The starting design is a 64-residue minibinder that lays two helices, and the loop between them, against a largely helical surface of the phosphocarrier protein HPr from a Planctomycetaceae bacterium.

Target sequence: MTAATQELPQGPGPLTARRRVVFTRASGLHLRPADQLVRRAAAFQADIWLEGPGGRASGKSLLDLMVLAAACGTMLEIEARGPDAEEAVAALAALIGTGFEASEEGGHYAR

Starting binder sequence: MSERKRFLKEKLLDLIRYAIENFDKNDPEAFGIADALRKDVEVKFPDDPEAKEAIERLERKLSQ

Structure prediction before any mutation:
Amino acid sequence: MTAATQELPQGPGPLTARRRVVFTRASGLHLRPADQLVRRAAAFQADIWLEGPGGRASGKSLLDLMVLAAACGTMLEIEARGPDAEEAVAALAALIGTGFEASEEGGHYAR
Amino acid sequence: MSERKRFLKEKLLDLIRYAIENFDKNDPEAFGIADALRKDVEVKFPDDPEAKEAIERLERKLSQ
Repeated sequence: MTAATQELPQGPGPLTARRRVVFTRASGLHLRPADQLVRRAAAFQADIWLEGPGGRASGKSLLDLMVLAAACGTMLEIEARGPDAEEAVAALAALIGTGFEASEEGGHYAR
Repeated sequence: MSERKRFLKEKLLDLIRYAIENFDKNDPEAFGIADALRKDVEVKFPDDPEAKEAIERLERKLSQ
């Protein structure tokens, strides 16, 4: 094929995104917020990981996230690799930054 | 099994027991939690009958 493929597709390289975020939920990364993270992460094709002082967890594994057990104030690094890596990182950072709001209203808080 | 794998299994079983005791079908997140735990069982403990029985108990409670 002559189209874009023969130019310099040494490859644009893998799509990777990273973002640091502070975990702000006062009660920590318990089962409900961990489930919200998993469900949000599952919407993306990218592989997703969270890393903190307690180790590295797959964002698509509830068990991994519960073992990670992030506390309020913990800095986490979100890393994603895949075709939608930037969207995945942005979505997870937003979820963590809003304290895991469960309301569909957007402005309504889940307290 | 390795010590880490044993630790992960005990954590999984604790989470499943917690969910059985604290969620029912009226909890809006119960089915999602059960689905996520089912996936962890399938990926991390695919041939473990104790883990399979545990997740089946949770699924039965939520379908009542």

On the binder's first helix, F7, L8, K11, L12 and L15 cover a hydrophobic patch made of the target's L63, M66 and V67, while binder Y18 and F23 lean on target L31. The second helix runs from the target's R32 and D35, past L62 and S61, to D64. All structures and binding effects described here are computed, and none has been measured.

The first variant makes the change D40→W. On the binder's second helix, D40 hydrogen-bonds to target S61 and to the backbone of L62 and L63, and rests against S61 and L63. With this change, the binder is predicted to bind much more weakly. No reliable bound arrangement emerges. Target L62 and L63 begin a helix, where exposed backbone NH groups welcome a carboxylate, and tryptophan probably cannot take over that role.

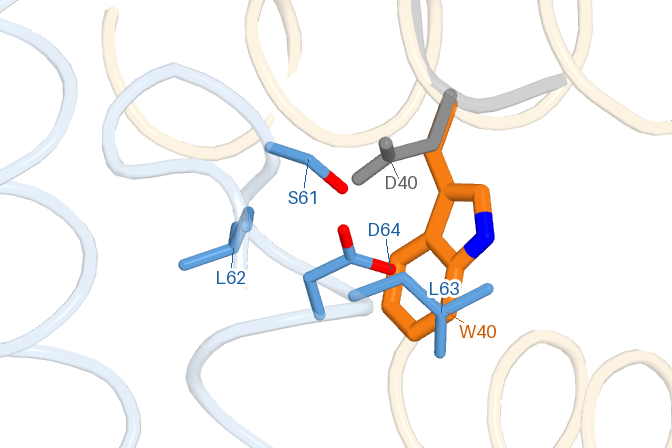
D40→W laid onto the earlier design's pose beside target S61, L62, L63 and D64, with the old side chain gray, the new one orange and target residues blue. In every panel, a dashed line is a polar contact in that particular model; a bond that most other predictions lack is treated as absent in the text.

L37→D alters a leucine on the same binder helix that sits against target L62. The change sharply weakens predicted binding, and the binder's placement becomes uncertain. A likely reason is that it trades a hydrophobic contact for a charge, which is costly to hide from water.

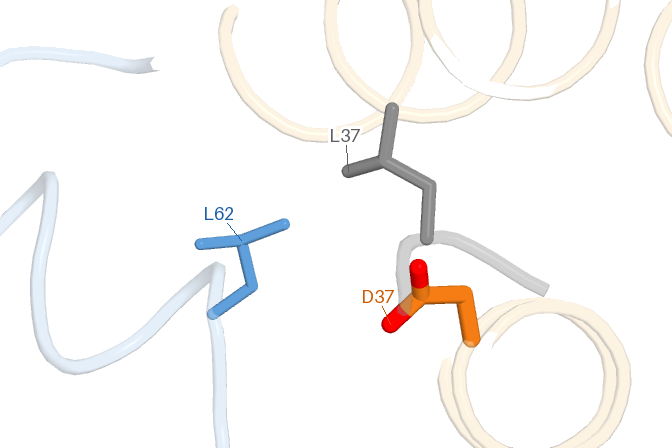
L37→D with target L62.

D40→I puts a branched hydrocarbon where the binder hydrogen-bonds to the target's S61–L63 stretch. All told, this variant is expected to bind far more weakly. It has no dependable pose, plausibly because an isoleucine side chain cannot accept hydrogen bonds.

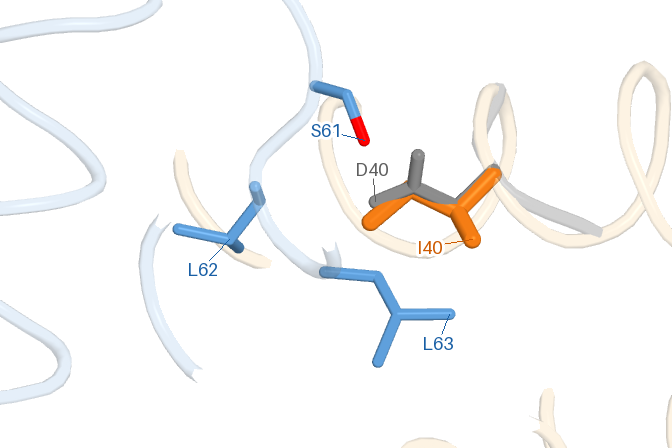
D40→I laid onto the earlier design's pose, with target S61, L62 and L63.

F7→M replaces the ring on the binder's first helix that touches target V67. It appears inconsequential for modelled binding. The methionine keeps no steady contact with the target, which suggests that the ring contributes little. The starting design remains the best design so far.

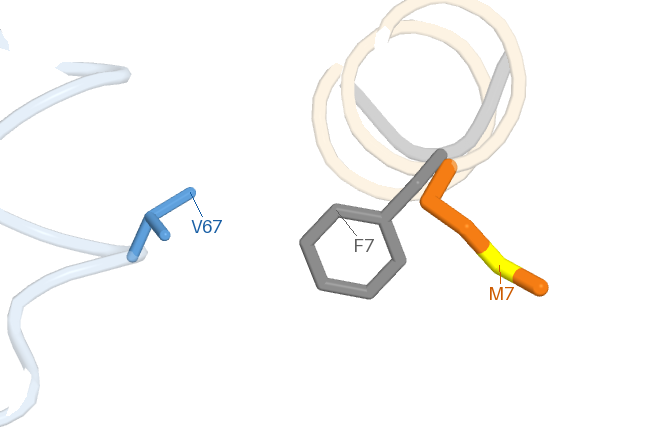
F7→M with target V67.

D40→G removes the binder side chain that meets target S61, L62 and L63. Here predicted binding worsens greatly, and the complex is no longer well defined. Glycine cannot crowd anything, so bulk alone does not explain the losses at this position. The missing hydrogen bonds are a likelier common cause, though glycine may also loosen the helix.

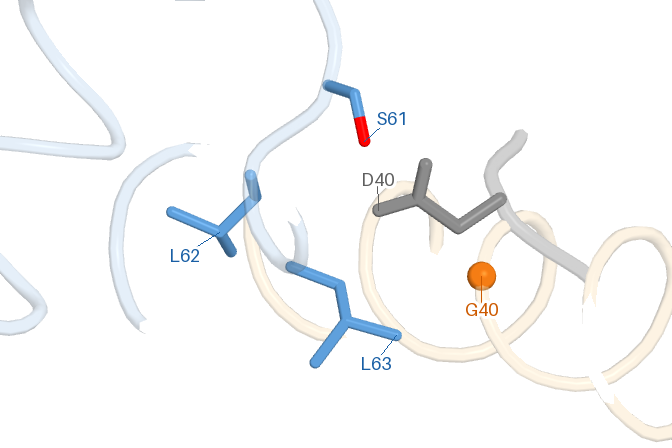
D40→G with target S61, L62 and L63.

L12→M changes a first-helix binder residue that lies against target L63. So edited, the binder should bind about as strongly, according to the prediction. Methionine keeps the contact, and a similarly sized hydrophobic side chain seems to serve equally well. The change is not kept.

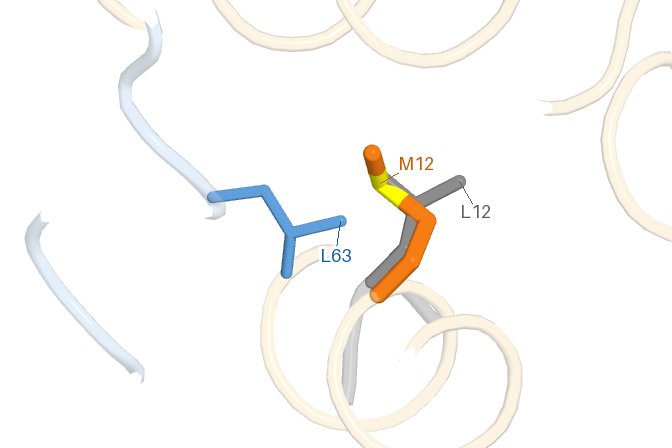
L12→M with target L63.

D40→N turns the binder carboxylate facing target S61 and the L62–L63 backbone into an amide. This greatly weakens computed binding and leaves no trustworthy pose. Asparagine has nearly the shape of aspartate, but it is neutral and swaps one accepting oxygen for a donor. The site therefore seems to need the charge, both oxygens, or the two together.

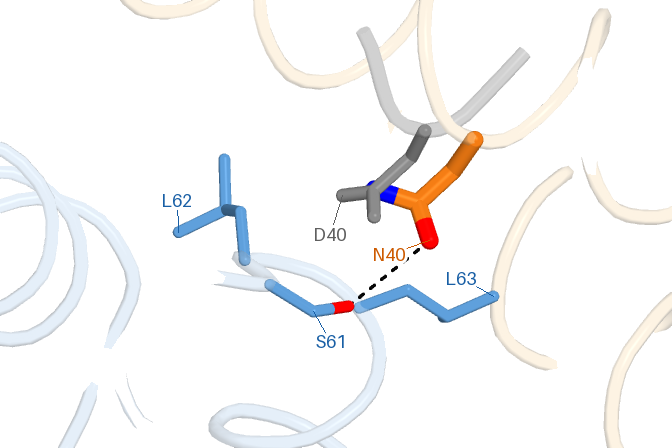
D40→N with target S61, L62 and L63.

D40→Y sets a ring tipped with a hydroxyl in place of the binder's hydrogen-bonding partner for target S61–L63. The variant is predicted to bind much more weakly, and it does not settle convincingly on the target. A single neutral hydroxyl, held so far out, presumably cannot stand in for a compact carboxylate.

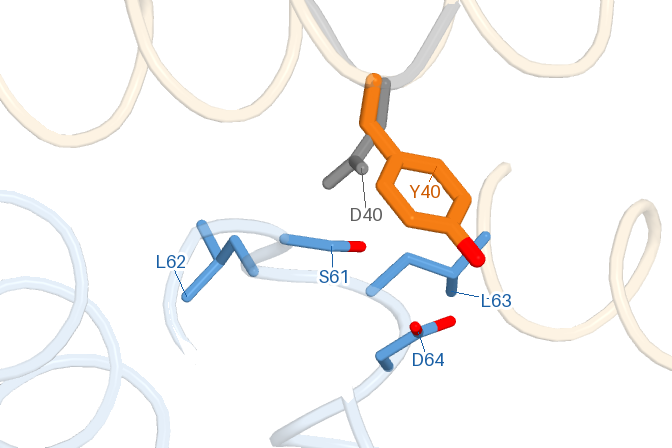
D40→Y laid onto the earlier design's pose, with target S61, L62, L63 and D64.

I33→A shortens a second-helix binder residue that presses on target L31 and D35. The change appears detrimental to predicted binding. Alanine loses L31 and only grazes D35 and L62. Binder L15 picks up target L63, but this apparently does not repay the lost hydrophobic packing.

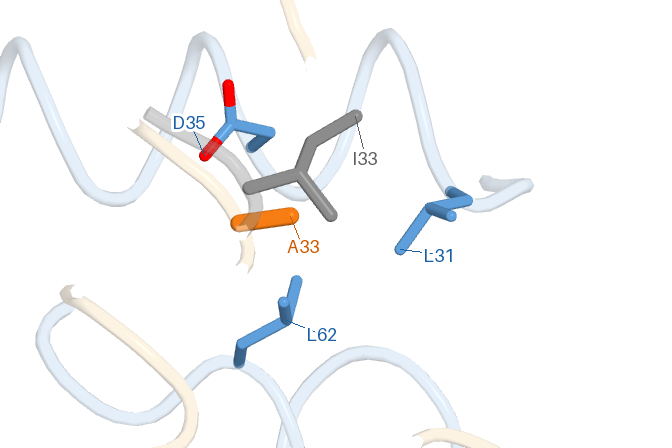
I33→A with target L31, D35 and L62.

D40→L offers a nonpolar side chain of roughly aspartate's shape where the binder engages target S61, L62 and L63. Modelled binding falls steeply, with no credible placement of the binder. Although two of those target residues are leucines, the binder seems to need their backbone at this spot more than their side chains.

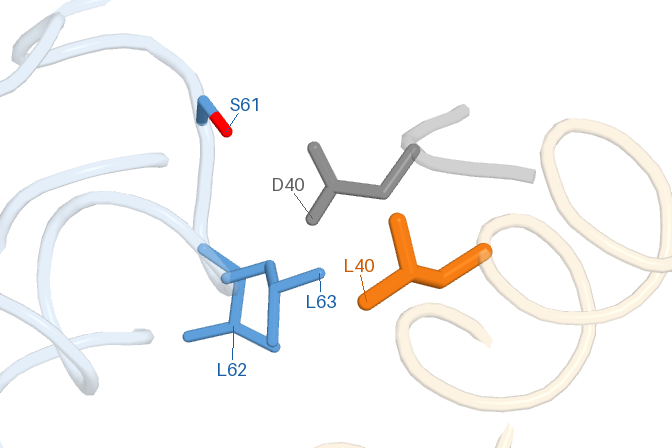
D40→L with target S61, L62 and L63.

K44→F replaces a second-helix binder lysine that both lies against target L63 and forms a salt bridge with D64. With phenylalanine there, the binder is expected to bind less strongly. The ring still touches L63, so the lost charge pair is the probable cost.

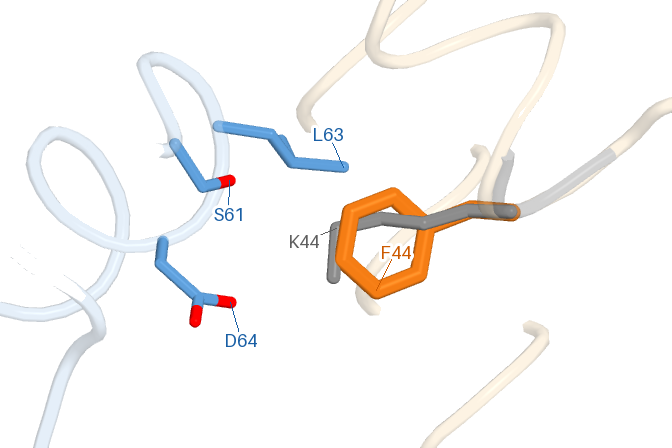
K44→F with target S61, L63 and D64, the old binder laid onto the new pose.

L37→R puts a long, positive side chain at the binder's contact with target L62. It weakens predicted binding severely, and the bound arrangement is left in doubt. Both charges now fare poorly at this position, which suggests that it needs hydrophobic character.

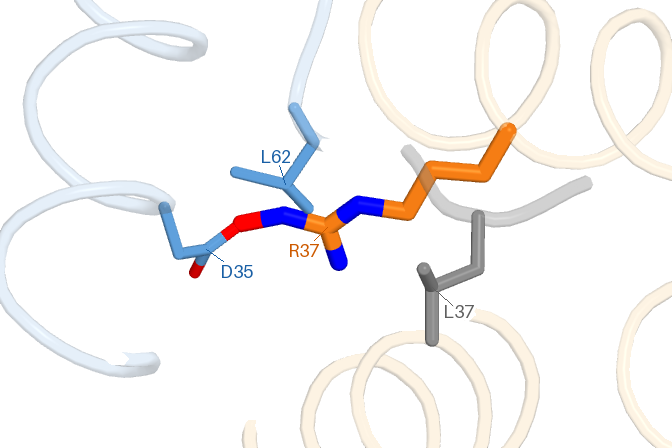
L37→R with target D35 and L62.

I33→Q makes the binder's contact with target L31 and D35 polar. Overall, the variant binds far more weakly in the prediction. Glutamine touches D35 and hydrogen-bonds to it, binder E29 gains a salt bridge with target R39, and binder L15 reaches target L63. However, both position 33 and binder F23 lose target L31. As with alanine, uncovering that leucine seems to outweigh the new contacts. The starting design is still the best design so far.

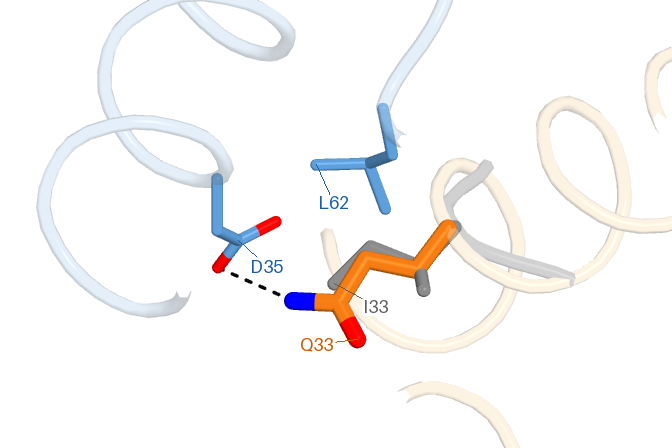
I33→Q with target D35 and L62, the old binder laid onto the new pose.

G32→S adds a small side chain on the binder's second helix, where glycine only brushes target D35 and R39. The change appears beneficial to predicted binding. Serine hydrogen-bonds to D35, and binder L15 gains target L63. That L15 contact also arises in weaker variants, so the likelier explanation is a hydrogen bond added without giving up I33. This variant becomes the best design so far.

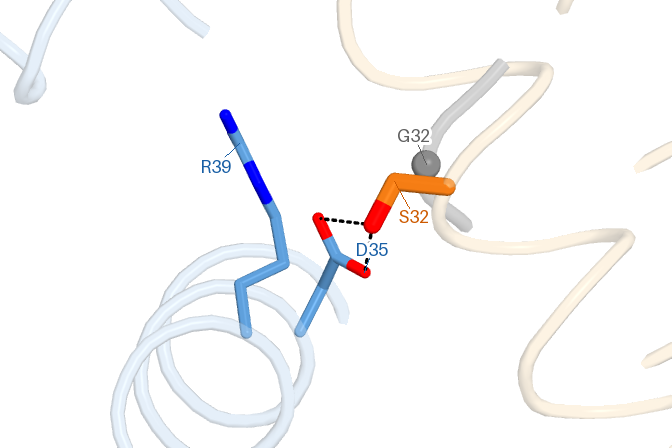
G32→S with target D35 and R39.

E29→D, made with the new serine in place, shortens a second-helix binder residue that rests on target R32 and forms a salt bridge with it. Computed binding improves. Aspartate keeps the salt bridge, but loses the packing and sits near the like charge of target D35, so its contacts do not explain the gain. The best design so far now carries both G32→S and E29→D.

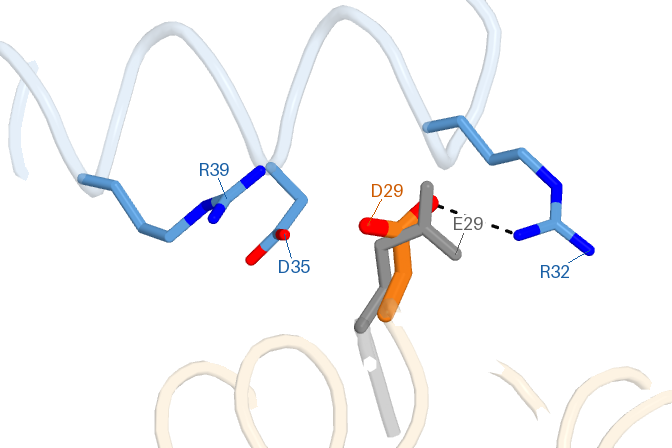
E29→D with target R32, D35 and R39.

F7→W enlarges the binder ring that touches target V67. The resulting binder is predicted to bind about as strongly as the best design so far. Tryptophan stays on V67, while binder K11 loses target L63 and M66. Together with the methionine variant, this points to a tolerant position, and the change is not carried forward.

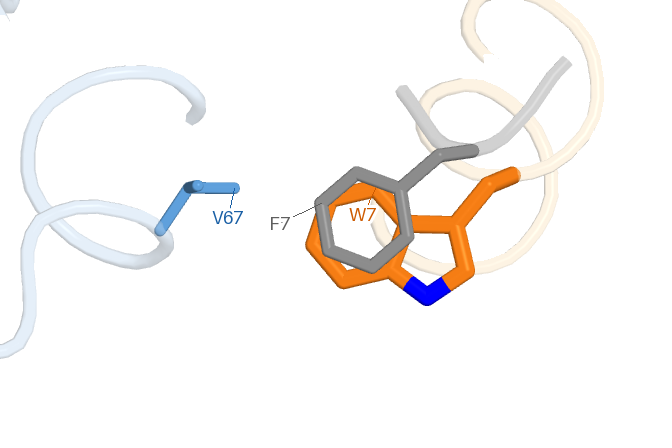
F7→W with target V67.

S63→A lies on the binder's third helix, where the serine has no steady target contact. It leaves modelled binding essentially as is and is not kept. Alanine makes no lasting contact either, as suits a position away from the interface.

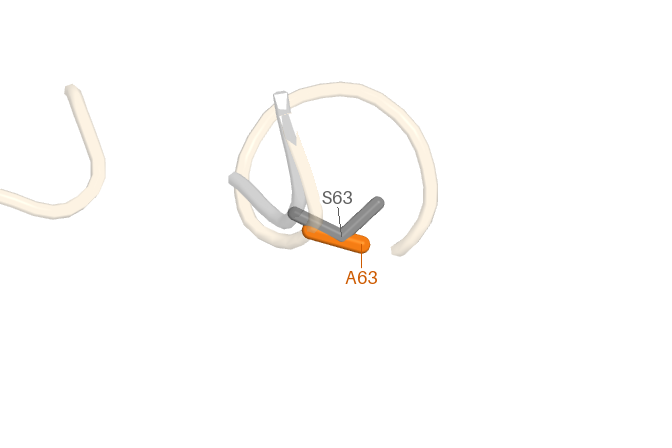
S63→A in the binder, with no target residue close enough to be drawn.

F23→G strips the binder's loop of a ring that, in the best design so far, covers target L31 and R32. On balance, the variant is expected to bind much as before. Glycine only skims target Y109, but binder Y18 now lies against target Y109 and R111 and hydrogen-bonds to the R111 backbone. These contacts may offset the lost ring, so it is not safe to conclude that F23 does nothing. The change is not adopted.

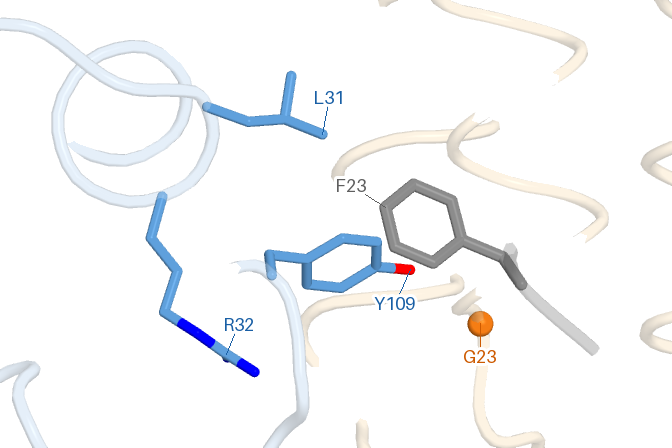
F23→G with target L31, R32 and Y109.

The best design overall carries G32→S and E29→D, and is predicted to bind far better than the start, with a confidently modelled interface. In it, binder S32 hydrogen-bonds to both target D35 and R39, and binder D27 joins D29 in forming salt bridges with target R32.

Final binder sequence: MSERKRFLKEKLLDLIRYAIENFDKNDPDAFSIADALRKDVEVKFPDDPEAKEAIERLERKLSQ

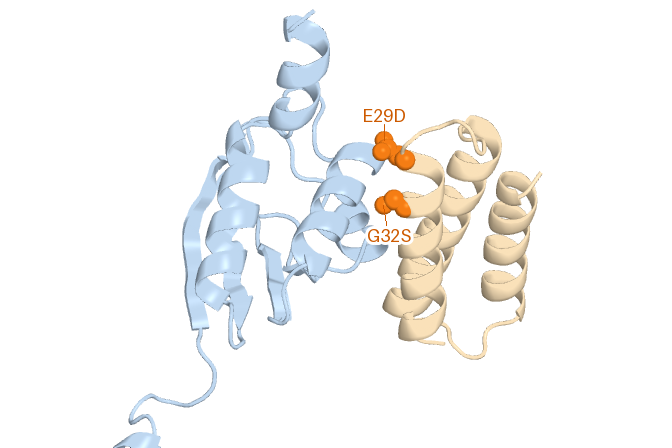
The whole final complex, with the target pale blue, the binder pale orange and the side chains that differ from the start as orange spheres.

Against this target, the predictions favor above all an aspartate at binder position 40, facing target S61 and the L62–L63 backbone. No replacement tried there is tolerated, even asparagine. They also favor hydrophobic side chains at binder 37 and 33, covering target L62 and L31, and a lysine at binder 44 to pair with target D64. Near the target's charged R32, D35 and R39, they prefer a small hydrogen-bonding serine at binder 32 and the shorter acid, aspartate, at binder 29.

Binder positions 7 and 12 accept the other hydrophobic residues tried, and 23 and 63 each tolerate a change without predicted gain. What the predictions disfavor is losing the carboxylate at binder 40, putting a charge at 37, shrinking 33 or making it polar, and trading the salt bridge at 44 for a nonpolar ring.